# Refining a Minibinder Against a Single-Stranded DNA-Binding Protein

The target is a single-stranded DNA-binding protein from Chloroflexota.

Target sequence: MYQQIMIIGNVGRDPETRQTAGGATVCSFSVAVNKTWTDRQSGEKRQQTTWFRISAWRQLGEICSQYVRKGMLIMVAGEIDAQAYMGNDGTPRATLEITARDVKFLSSRGETYAMGDDYENEGGYGGYQQGGSEDDIPF

Starting binder, 88 residues: SFFLSPEEIRQVLQALAQQNGMSVERVRRLFASALRSSSPAALLRMSYDDFRRIFREVAGGDEADDFDQDQLARQLYAIVRNYVEQLS

The two are predicted to dock like this:
């Protein structure tokens, strides 16, 4: 049985790297995927942010640990798994986890593309949900 | 910069088209037009605000003022600059 997801989004915070008892490297980070559209009925601009938790293993994990940074635009392809849980406010929630098979670093190294970090520069949009902030990461 | 092969660029543009609800052909034309809009050196020095103006011109037509395209403009700004940087 095979499935694959491919996403493009921004890294929410610097990665965490650990080694398992067996010596395998695991690099973990989050990616925010934003969708923006105009509601045809109201004419209002809408935004939805979906968070993915990425795990990269072994050699790919070492590469990600070295190169992944907060704000980076990144493409991730891999296998997705969803884990349901109940939020503290009683709402049903899901952790969307991708075990990465491939990663493409789309930003130039010197650039930060973090949506949360642009609040000061994008003031005045009011009511517009901004994705990619580290404080918005569900896990 | 990180190297992206021509195949990988095509894969990225296909993913962008799906994410933004656009045809892949249109995203490819926007990418190509952005690359041709300025020299590689100018693209590497270009601010996002300047790129956004150029993006509006190459995107043209009835969708020029559509705010939904700001995400694509930011994505193409990053990818175009990464692409020209790997050529230098």
């Amino acid at each position: 049985m095979y499935q694959q997801i491919m996403i493009i989004g921004n890294v929410g915070r610097d990665p965490e790297t650990r080694q398992t008892a067996g010596g395998a490297t695991v690099c973990s980070f989050s990616v925010a995927v934003n969708k923006t559209w105009t509601d045809r009925q109201s004419g209002e601009k809408r935004q939805q942010t979906t968070w993915f938790r990425i795990s990269a293993w072994r050699q790919l994990g070492e590469i990600c640990s070295q190169y992944v940074r907060k704000g980076m635009l990144i493409m991730v392809a891999g296998e997705i798994d969803a884990q349901a849980y109940m939020g503290n406010d009683g709402t049903p929630r899901a952790t969307l986890e991708i075990t990465a098979r491939d990663v493409k670093f789309l930003s130039s190294r010197g650039e930060t593309y973090a949506m949360g970090d642009d609040y000061e520069n994008e003031g005045g949009y009011g009511g517009y949900q901004q994705g990619g902030s580290e404080d918005d990461i569900p896990f | 910069s990180f190297f992206l092969s021509p195949e990988e660029i095509r894969q990225v543009l296909q993913a962008l088209a799906q994410q933004n609800g656009m045809s892949v052909e249109r995203v490819r034309r926007l990418f190509a037009s952005a690359l041709r809009s300025s020299s590689p050196a100018a693209l590497l020095r270009m601010s996002y605000d300047d790129f956004r103006r150029i993006f509006r011109e190459v995107a043209g037509g009835d969708e020029a003022d559509d705010f939904d395209q700001d995400q694509l403009a930011r994505q193409l700004y990053a990818i175009v600059r990464n692409y020209v940087e790997q050529l230098s």

All structures and binding effects described here were computed; none was measured in an experiment.

## The loop after helix 1 and the middle of helix 5

The first variant changed glycine 21 to aspartate, in the binder's loop just after helix 1. It strongly outperformed the starting design in silico and became the incumbent. Gly21 had made no steady contact. Asp21 lay against the target's Trp37, and its side chain hydrogen-bonded to the backbone of the target's Thr38. The binder's Ser1 and Phe3 also gained backbone hydrogen bonds, to the target's Val103 and Lys104. The likely benefit is a polar side chain where there had been none.

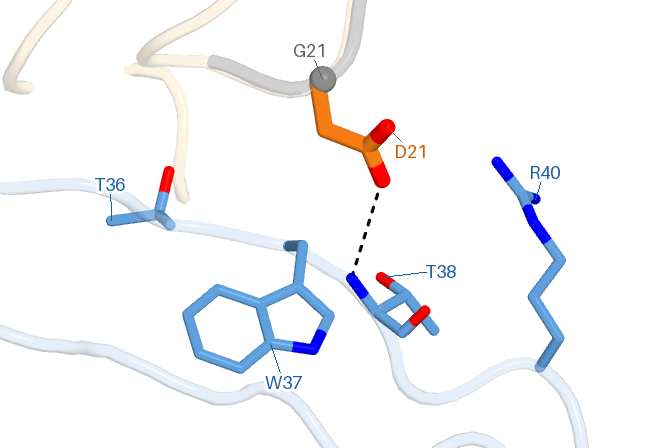
Glycine 21 to aspartate, with the old side chain in gray, the new one in orange and the target's Thr36, Trp37, Thr38 and Arg40 in blue. Here and below, any dashes link polar atoms that lie close in one sampled model; a bond that most other predictions lack is treated as absent in the text.

The next variant changed alanine 78 to glycine, midway along binder helix 5. Its predicted affinity was lower, so the incumbent stayed. Ala78 had rested against the target's Leu73, whereas Gly78 made only faint contact with Leu106 and its neighbors. The hydrogen bond from Asp21 to Thr38 disappeared as well. Glycine has no side chain to cover a leucine, which may account for part of the drop.

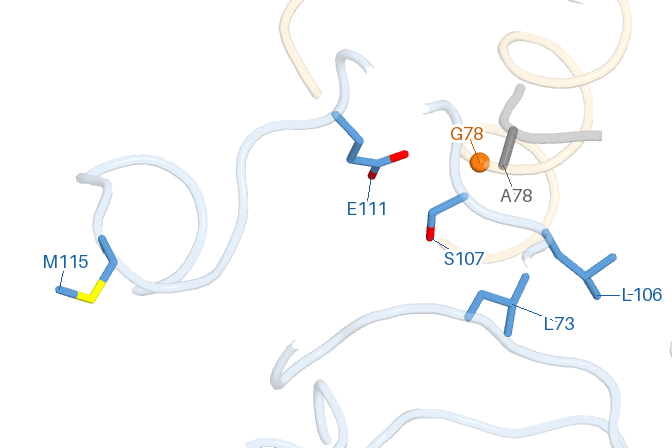
Alanine 78 to glycine, near the target's Leu73, Leu106, Ser107, Glu111 and Met115.

Asparagine 20 to aspartate came next, at the end of binder helix 1. This change was predicted to be harmful and was not kept. Residue 20 grazed the target's Thr36 both before and after, so its own contacts do not explain the result. The modelled pose did shift, however. Gln19 lost its side-chain hydrogen bond to the backbone of the target's Ile8, and Val12 lost its contact with Met75.

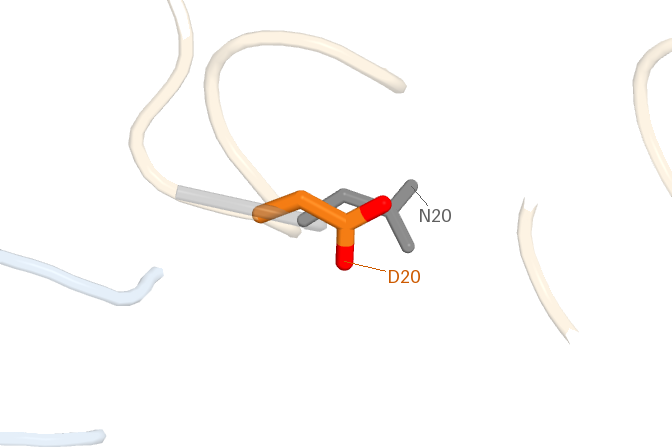
Asparagine 20 to aspartate, with the old binder laid onto the new pose and no target residue close enough to be drawn.

Another variant paired serine 1 to glutamine, at the binder's N-terminus, with alanine 78 to threonine in helix 5. It was expected to be a weaker binder than the incumbent, which remained in place. Ser1 had formed backbone-to-backbone hydrogen bonds with the target's Val103 and Phe105; Gln1 kept only the one with Phe105, though its side chain reached Ile63. Thr78 still touched Leu73 and added Ser107. Elsewhere, Asp21 lost its bond to Thr38 and Gln75 its contact with Leu73. The two changes were not separated, so neither can be blamed.

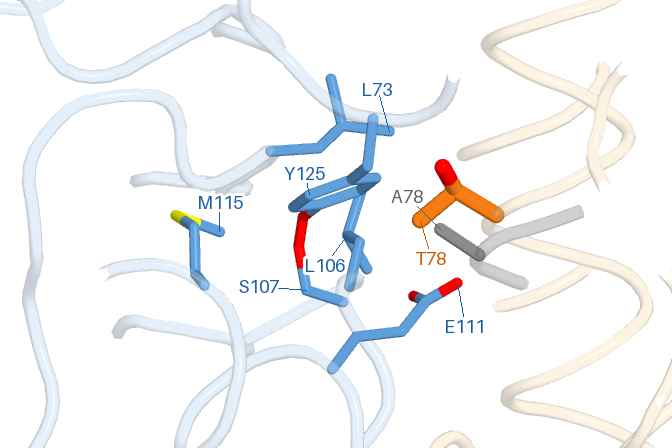
Alanine 78 to threonine, near the target's Leu73, Leu106, Ser107, Glu111, Met115 and Tyr125.

One position along helix 5, isoleucine 79 was changed to phenylalanine. The variant underperformed the incumbent in silico and was dropped. Ile79 had covered the target's Leu73; Phe79 met Leu106 instead, and the whole pose moved. Both side chains are hydrophobic, so size is the likelier issue: the bulky ring may not have fitted where isoleucine did.

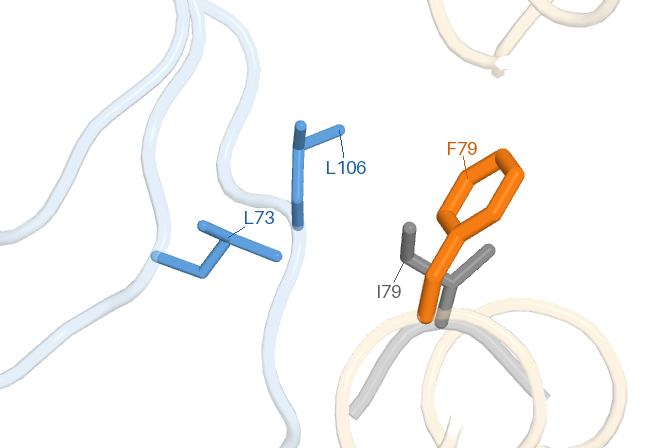
Isoleucine 79 to phenylalanine, near the target's Leu73 and Leu106.

## The hydrophobic face of helix 1

Here alanine 15 to isoleucine, on binder helix 1, was combined with alanine 64 to proline, in the loop leading into helix 5. Predicted binding was stronger, and both changes were carried forward in a new incumbent. Ala15 had touched only the target's Ile8, while Ile15 reached both Met6 and Ile8. Residue 64 made no steady contact in either form. The larger hydrophobic side chain plausibly helped by covering more of this greasy patch, but proline's share is unknown.

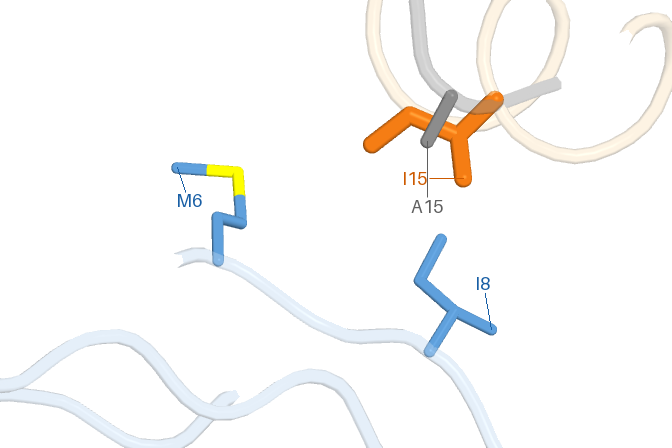
Alanine 15 to isoleucine, against the target's Met6 and Ile8.

Valine 12 to alanine, one turn earlier on helix 1, was then joined with a second try of alanine 78 to glycine. This pair outperformed the incumbent in silico and replaced it. Val12 had touched the target's Ile8, Met75 and Leu106; Ala12 kept only Met75, and Gly78 gave up Leu73. Yet the pose shifted, bringing Gln19 against Val33 and Arg74 against Tyr113. Perhaps two smaller side chains let the binder settle differently. Glycine 78 had looked harmful alone in an earlier background, so its effect seems to depend on its surroundings.

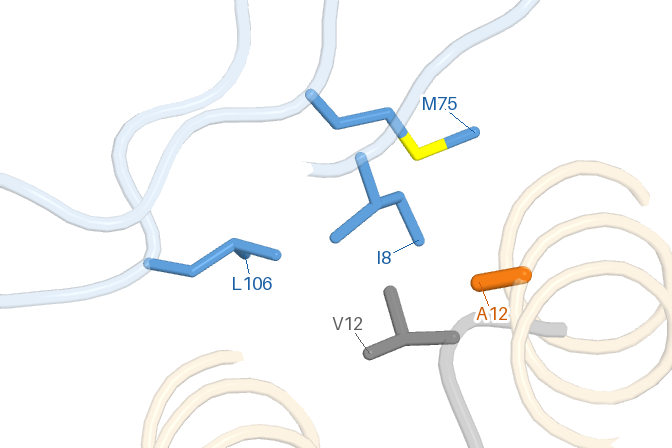
Valine 12 to alanine, near the target's Ile8, Met75 and Leu106.

The following variant changed phenylalanine 3 to leucine, in the N-terminal loop, and asparagine 20 to leucine, at the end of helix 1. It was predicted to be strongly harmful, and the incumbent stood. Neither position had done much: residue 3 brushed the target's Lys104 and residue 20 brushed Thr36, before and after alike. The damage appeared elsewhere as the pose moved. Ala12 lost Met75, while Gln19 lost both Val33 and its backbone hydrogen bond to Thr36. Why these changes caused that is not clear from the contacts.

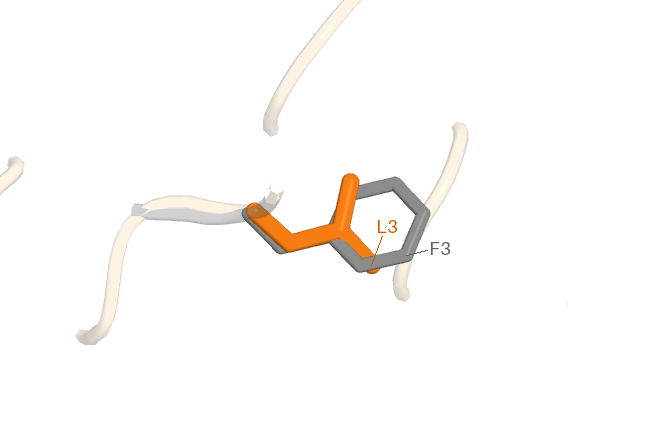
Phenylalanine 3 to leucine, with the old binder laid onto the new pose and no target residue close enough to be drawn.

## Outer positions of helices 4 and 5

Aspartate 65 to proline, in the loop before helix 5, was tried with arginine 81 to serine, on that helix. Together they were predicted to be harmless, with no clear gain, so the incumbent was retained. Residue 65 touched nothing steadily in either form. Arg81 had only grazed the target's Glu111, and Ser81 only grazed Ser108. With so little contact at stake, a flat result is unsurprising.

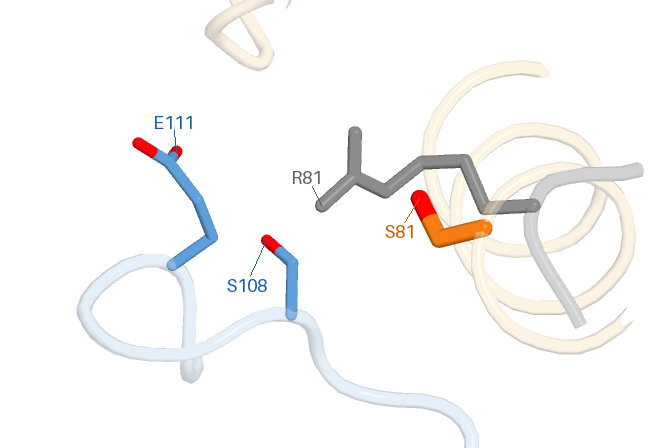
Arginine 81 to serine, near the target's Ser108 and Glu111.

Glycine 78 to aspartate was next combined with arginine 81 to leucine, both on helix 5. Predicted affinity fell, and neither change was adopted. Asp78 gained contacts with the target's Leu73, Leu106 and Ser107, including a hydrogen bond to Ser107, while Leu81 lost even the light touch on Glu111. The pose shifted and Ala12 came away from Met75. A charged group set beside two leucines is a poor match in polarity, which may have outweighed the new bond, though Leu81 could also have contributed.

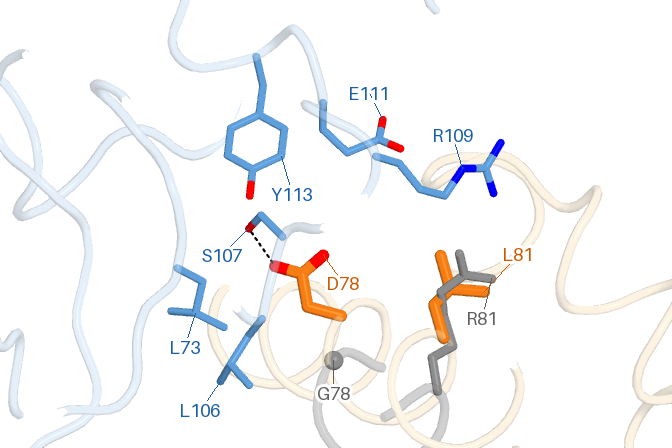
Glycine 78 to aspartate and arginine 81 to leucine, near the target's Leu73, Leu106, Ser107, Arg109, Glu111 and Tyr113.

On helix 4, tyrosine 48 was changed to tryptophan. Predicted binding was about the same, and the incumbent was kept. Neither aromatic side chain touched the target steadily, so little direct effect would be expected. The binder's Gln71 did gain a side-chain hydrogen bond to the target's Asn34, without a visible benefit overall.

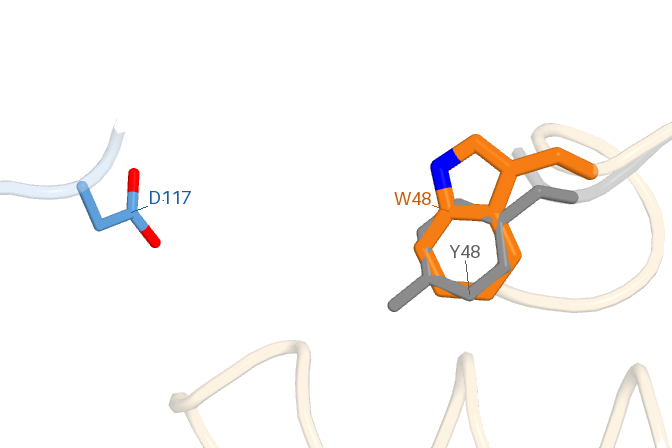
Tyrosine 48 to tryptophan, with the target's Asp117 drawn.

Phenylalanine 67 to methionine followed, near the start of helix 5. In silico it performed on a par with the incumbent, which did not change. Both side chains are hydrophobic, and neither made steady contact with the target, consistent with a position that matters little to the interface.

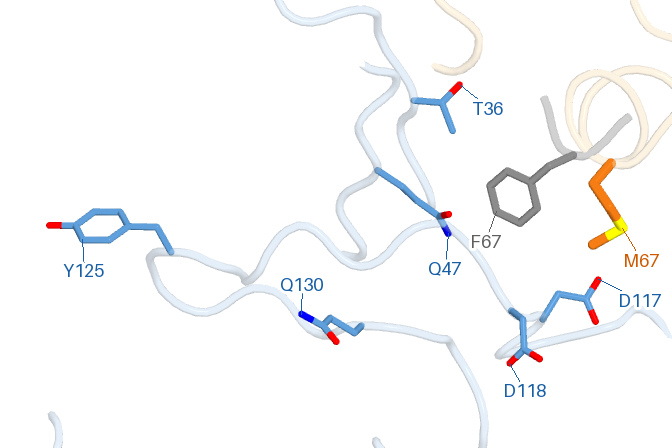
Phenylalanine 67 to methionine, with the target's Thr36, Gln47, Asp117, Asp118, Tyr125 and Gln130 drawn.

## Polar and hydrophobic contacts along helix 1

Glutamine 19 to lysine altered a well-connected residue near the end of helix 1. The variant was expected to be a far weaker binder and was rejected. Gln19 had touched the target's Val33, bonded through its side chain to the backbone of Ile8, and paired through its own backbone with Thr36. Lys19 kept the Ile8 bond but lost Val33 and part of the link to Thr36. Asp21 and Gln71 also lost their bonds to the target's backbone as the pose shifted. A positive charge may suit this spot less well than a neutral polar group.

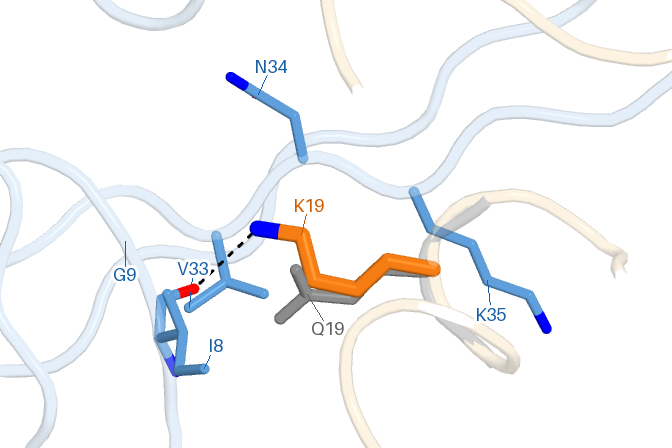
Glutamine 19 to lysine, near the target's Ile8, Gly9, Val33, Asn34 and Lys35.

Serine 1 to lysine, at the N-terminus, was paired with isoleucine 15 to tyrosine on helix 1. Predicted affinity was much lower, leaving the incumbent in place. Lys1 lost the backbone hydrogen bond that Ser1 had made to the target's Lys104. Tyr15 actually gained contacts, touching Met6, Ile7 and Ile8 and bonding to the backbone of Ile8. Around it, though, Ala12 lost Met75 and Gln19 lost Val33. Tyrosine's bulk may have disturbed its neighbors, but the variant cannot separate that from the change at residue 1.

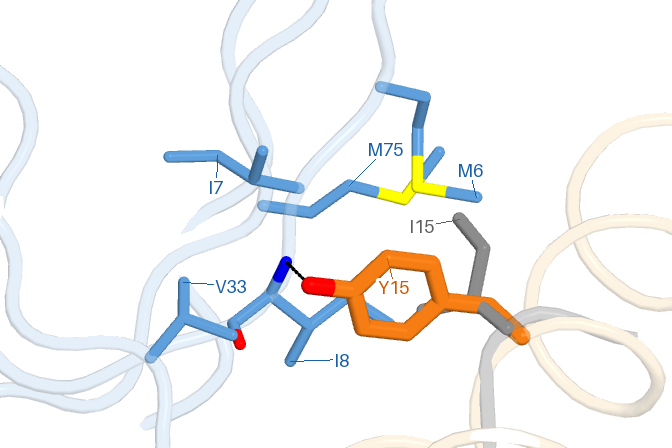
Isoleucine 15 to tyrosine, near the target's Met6, Ile7, Ile8, Val33 and Met75.

Alanine 12 to glutamate tested the small residue facing the target's Met75. It was predicted to be severely harmful, and alanine stayed. The model gave no trustworthy placement for this variant, so no contacts can be read for Glu12. A negative charge is a poor partner for a hydrophobic surface, which is the simplest likely explanation.

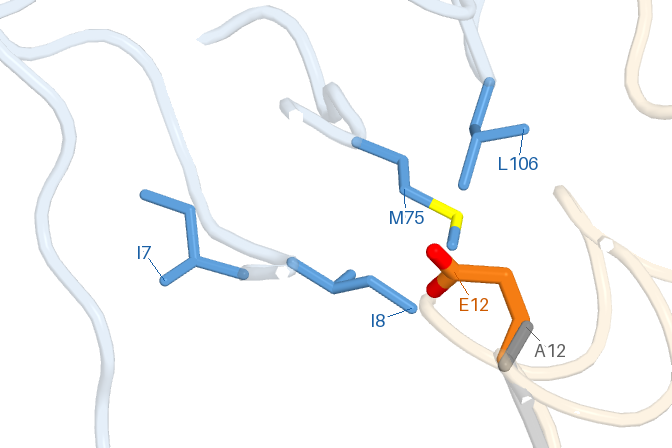
Alanine 12 to glutamate, with the variant laid onto the earlier design's pose beside the target's Ile7, Ile8, Met75 and Leu106.

## The helix 5 edge and the Trp37 loop

Aspartate 70 to glutamate kept the charge on helix 5 but lengthened the side chain. The change was predicted to be harmless, and the incumbent was not displaced. Asp70 had sat near the target's Asp118, a like charge; Glu70 had no steady contact. Easing that mild repulsion, if it happened, brought no clear gain.

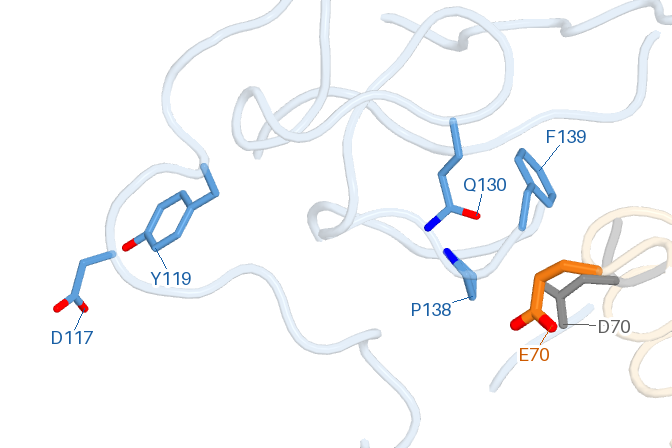
Aspartate 70 to glutamate, with the target's Asp117, Tyr119, Gln130, Pro138 and Phe139 drawn.

Aspartate 21 to threonine, in the loop after helix 1, was tested with arginine 52 to phenylalanine on helix 4. Predicted binding showed no clear change, so the incumbent held. Thr21 still lay against the target's Trp37, and its side chain bonded to the backbone of Thr36 rather than Thr38. Residue 52 made no steady contact in either form. Threonine is also polar, which may be why it could stand in for aspartate.

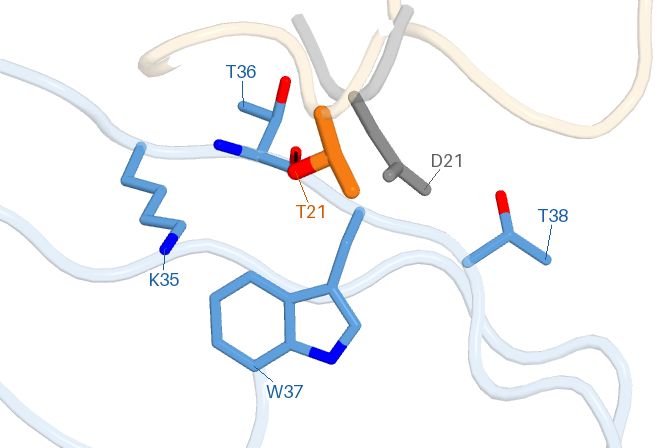
Aspartate 21 to threonine, near the target's Lys35, Thr36, Trp37 and Thr38.

Glycine 78 to proline returned to the middle of helix 5. The variant markedly underperformed in silico and was set aside. Pro78 touched the target's Leu73 and Ser107, more than Gly78 had managed. Meanwhile, Ser1 lost its backbone bond to Lys104, Ala12 lost Met75, and Gln19 lost its backbone bond to Thr36. Proline fits poorly inside a helix, a likely reason that the added local contact did not pay.

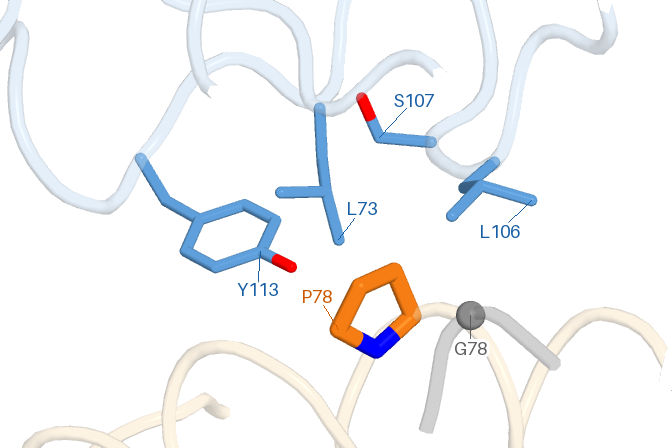
Glycine 78 to proline, near the target's Leu73, Leu106, Ser107 and Tyr113.

The overall best was therefore the variant that brought in alanine 12 and glycine 78, on top of aspartate 21, isoleucine 15 and proline 64. Its predicted binding was far stronger than that of the starting design.

Final binder: SFFLSPEEIRQALQILAQQNDMSVERVRRLFASALRSSSPAALLRMSYDDFRRIFREVAGGDEPDDFDQDQLARQLYGIVRNYVEQLS

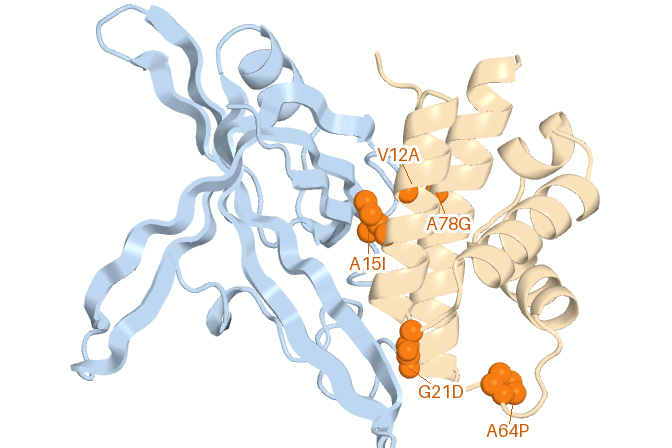
The whole final complex, with the target in pale blue, the binder in pale orange and the side chains that differ from the start as orange spheres.

## What this target wants from a binder

The predictions favor a hydrophobic helix 1 face shaped to the target's Met6, Ile8 and Met75. Position 15 favored isoleucine over alanine, and tyrosine looked poor, although both results came from paired changes. Position 12 accepted a small alanine; glutamate, tested alone, was strongly disfavored.

Beside that face, position 19 wants a neutral polar side chain. Glutamine served Ile8, Val33 and Thr36, while lysine was much worse. Position 20 is best left as asparagine, even though its contacts do not show why. Position 21 wants a polar side chain against Trp37 that can bond to the nearby backbone: aspartate clearly beat glycine, and threonine looked equivalent in a paired test.

On helix 5, position 78 calls for caution. Glycine was worse alone but acceptable alongside alanine 12. Proline was strongly disfavored, and threonine and aspartate fared poorly in pairs. Isoleucine is favored over phenylalanine at 79. The final model also relies on contacts that were never varied: Phe2 with Tyr67 and Phe105, Asp68 with Lys45, Gln71 with Asn34, and Arg74 with Tyr113 and Asp117. Keeping their hydrophobic, polar or charged character is a sensible default, not a tested rule.

Finally, more contact at one residue did not guarantee stronger predicted binding. Tyrosine 15, aspartate 78 and proline 78 all gained local contacts in variants that lost ground overall. A change is best judged by whether the rest of the interface stays in place.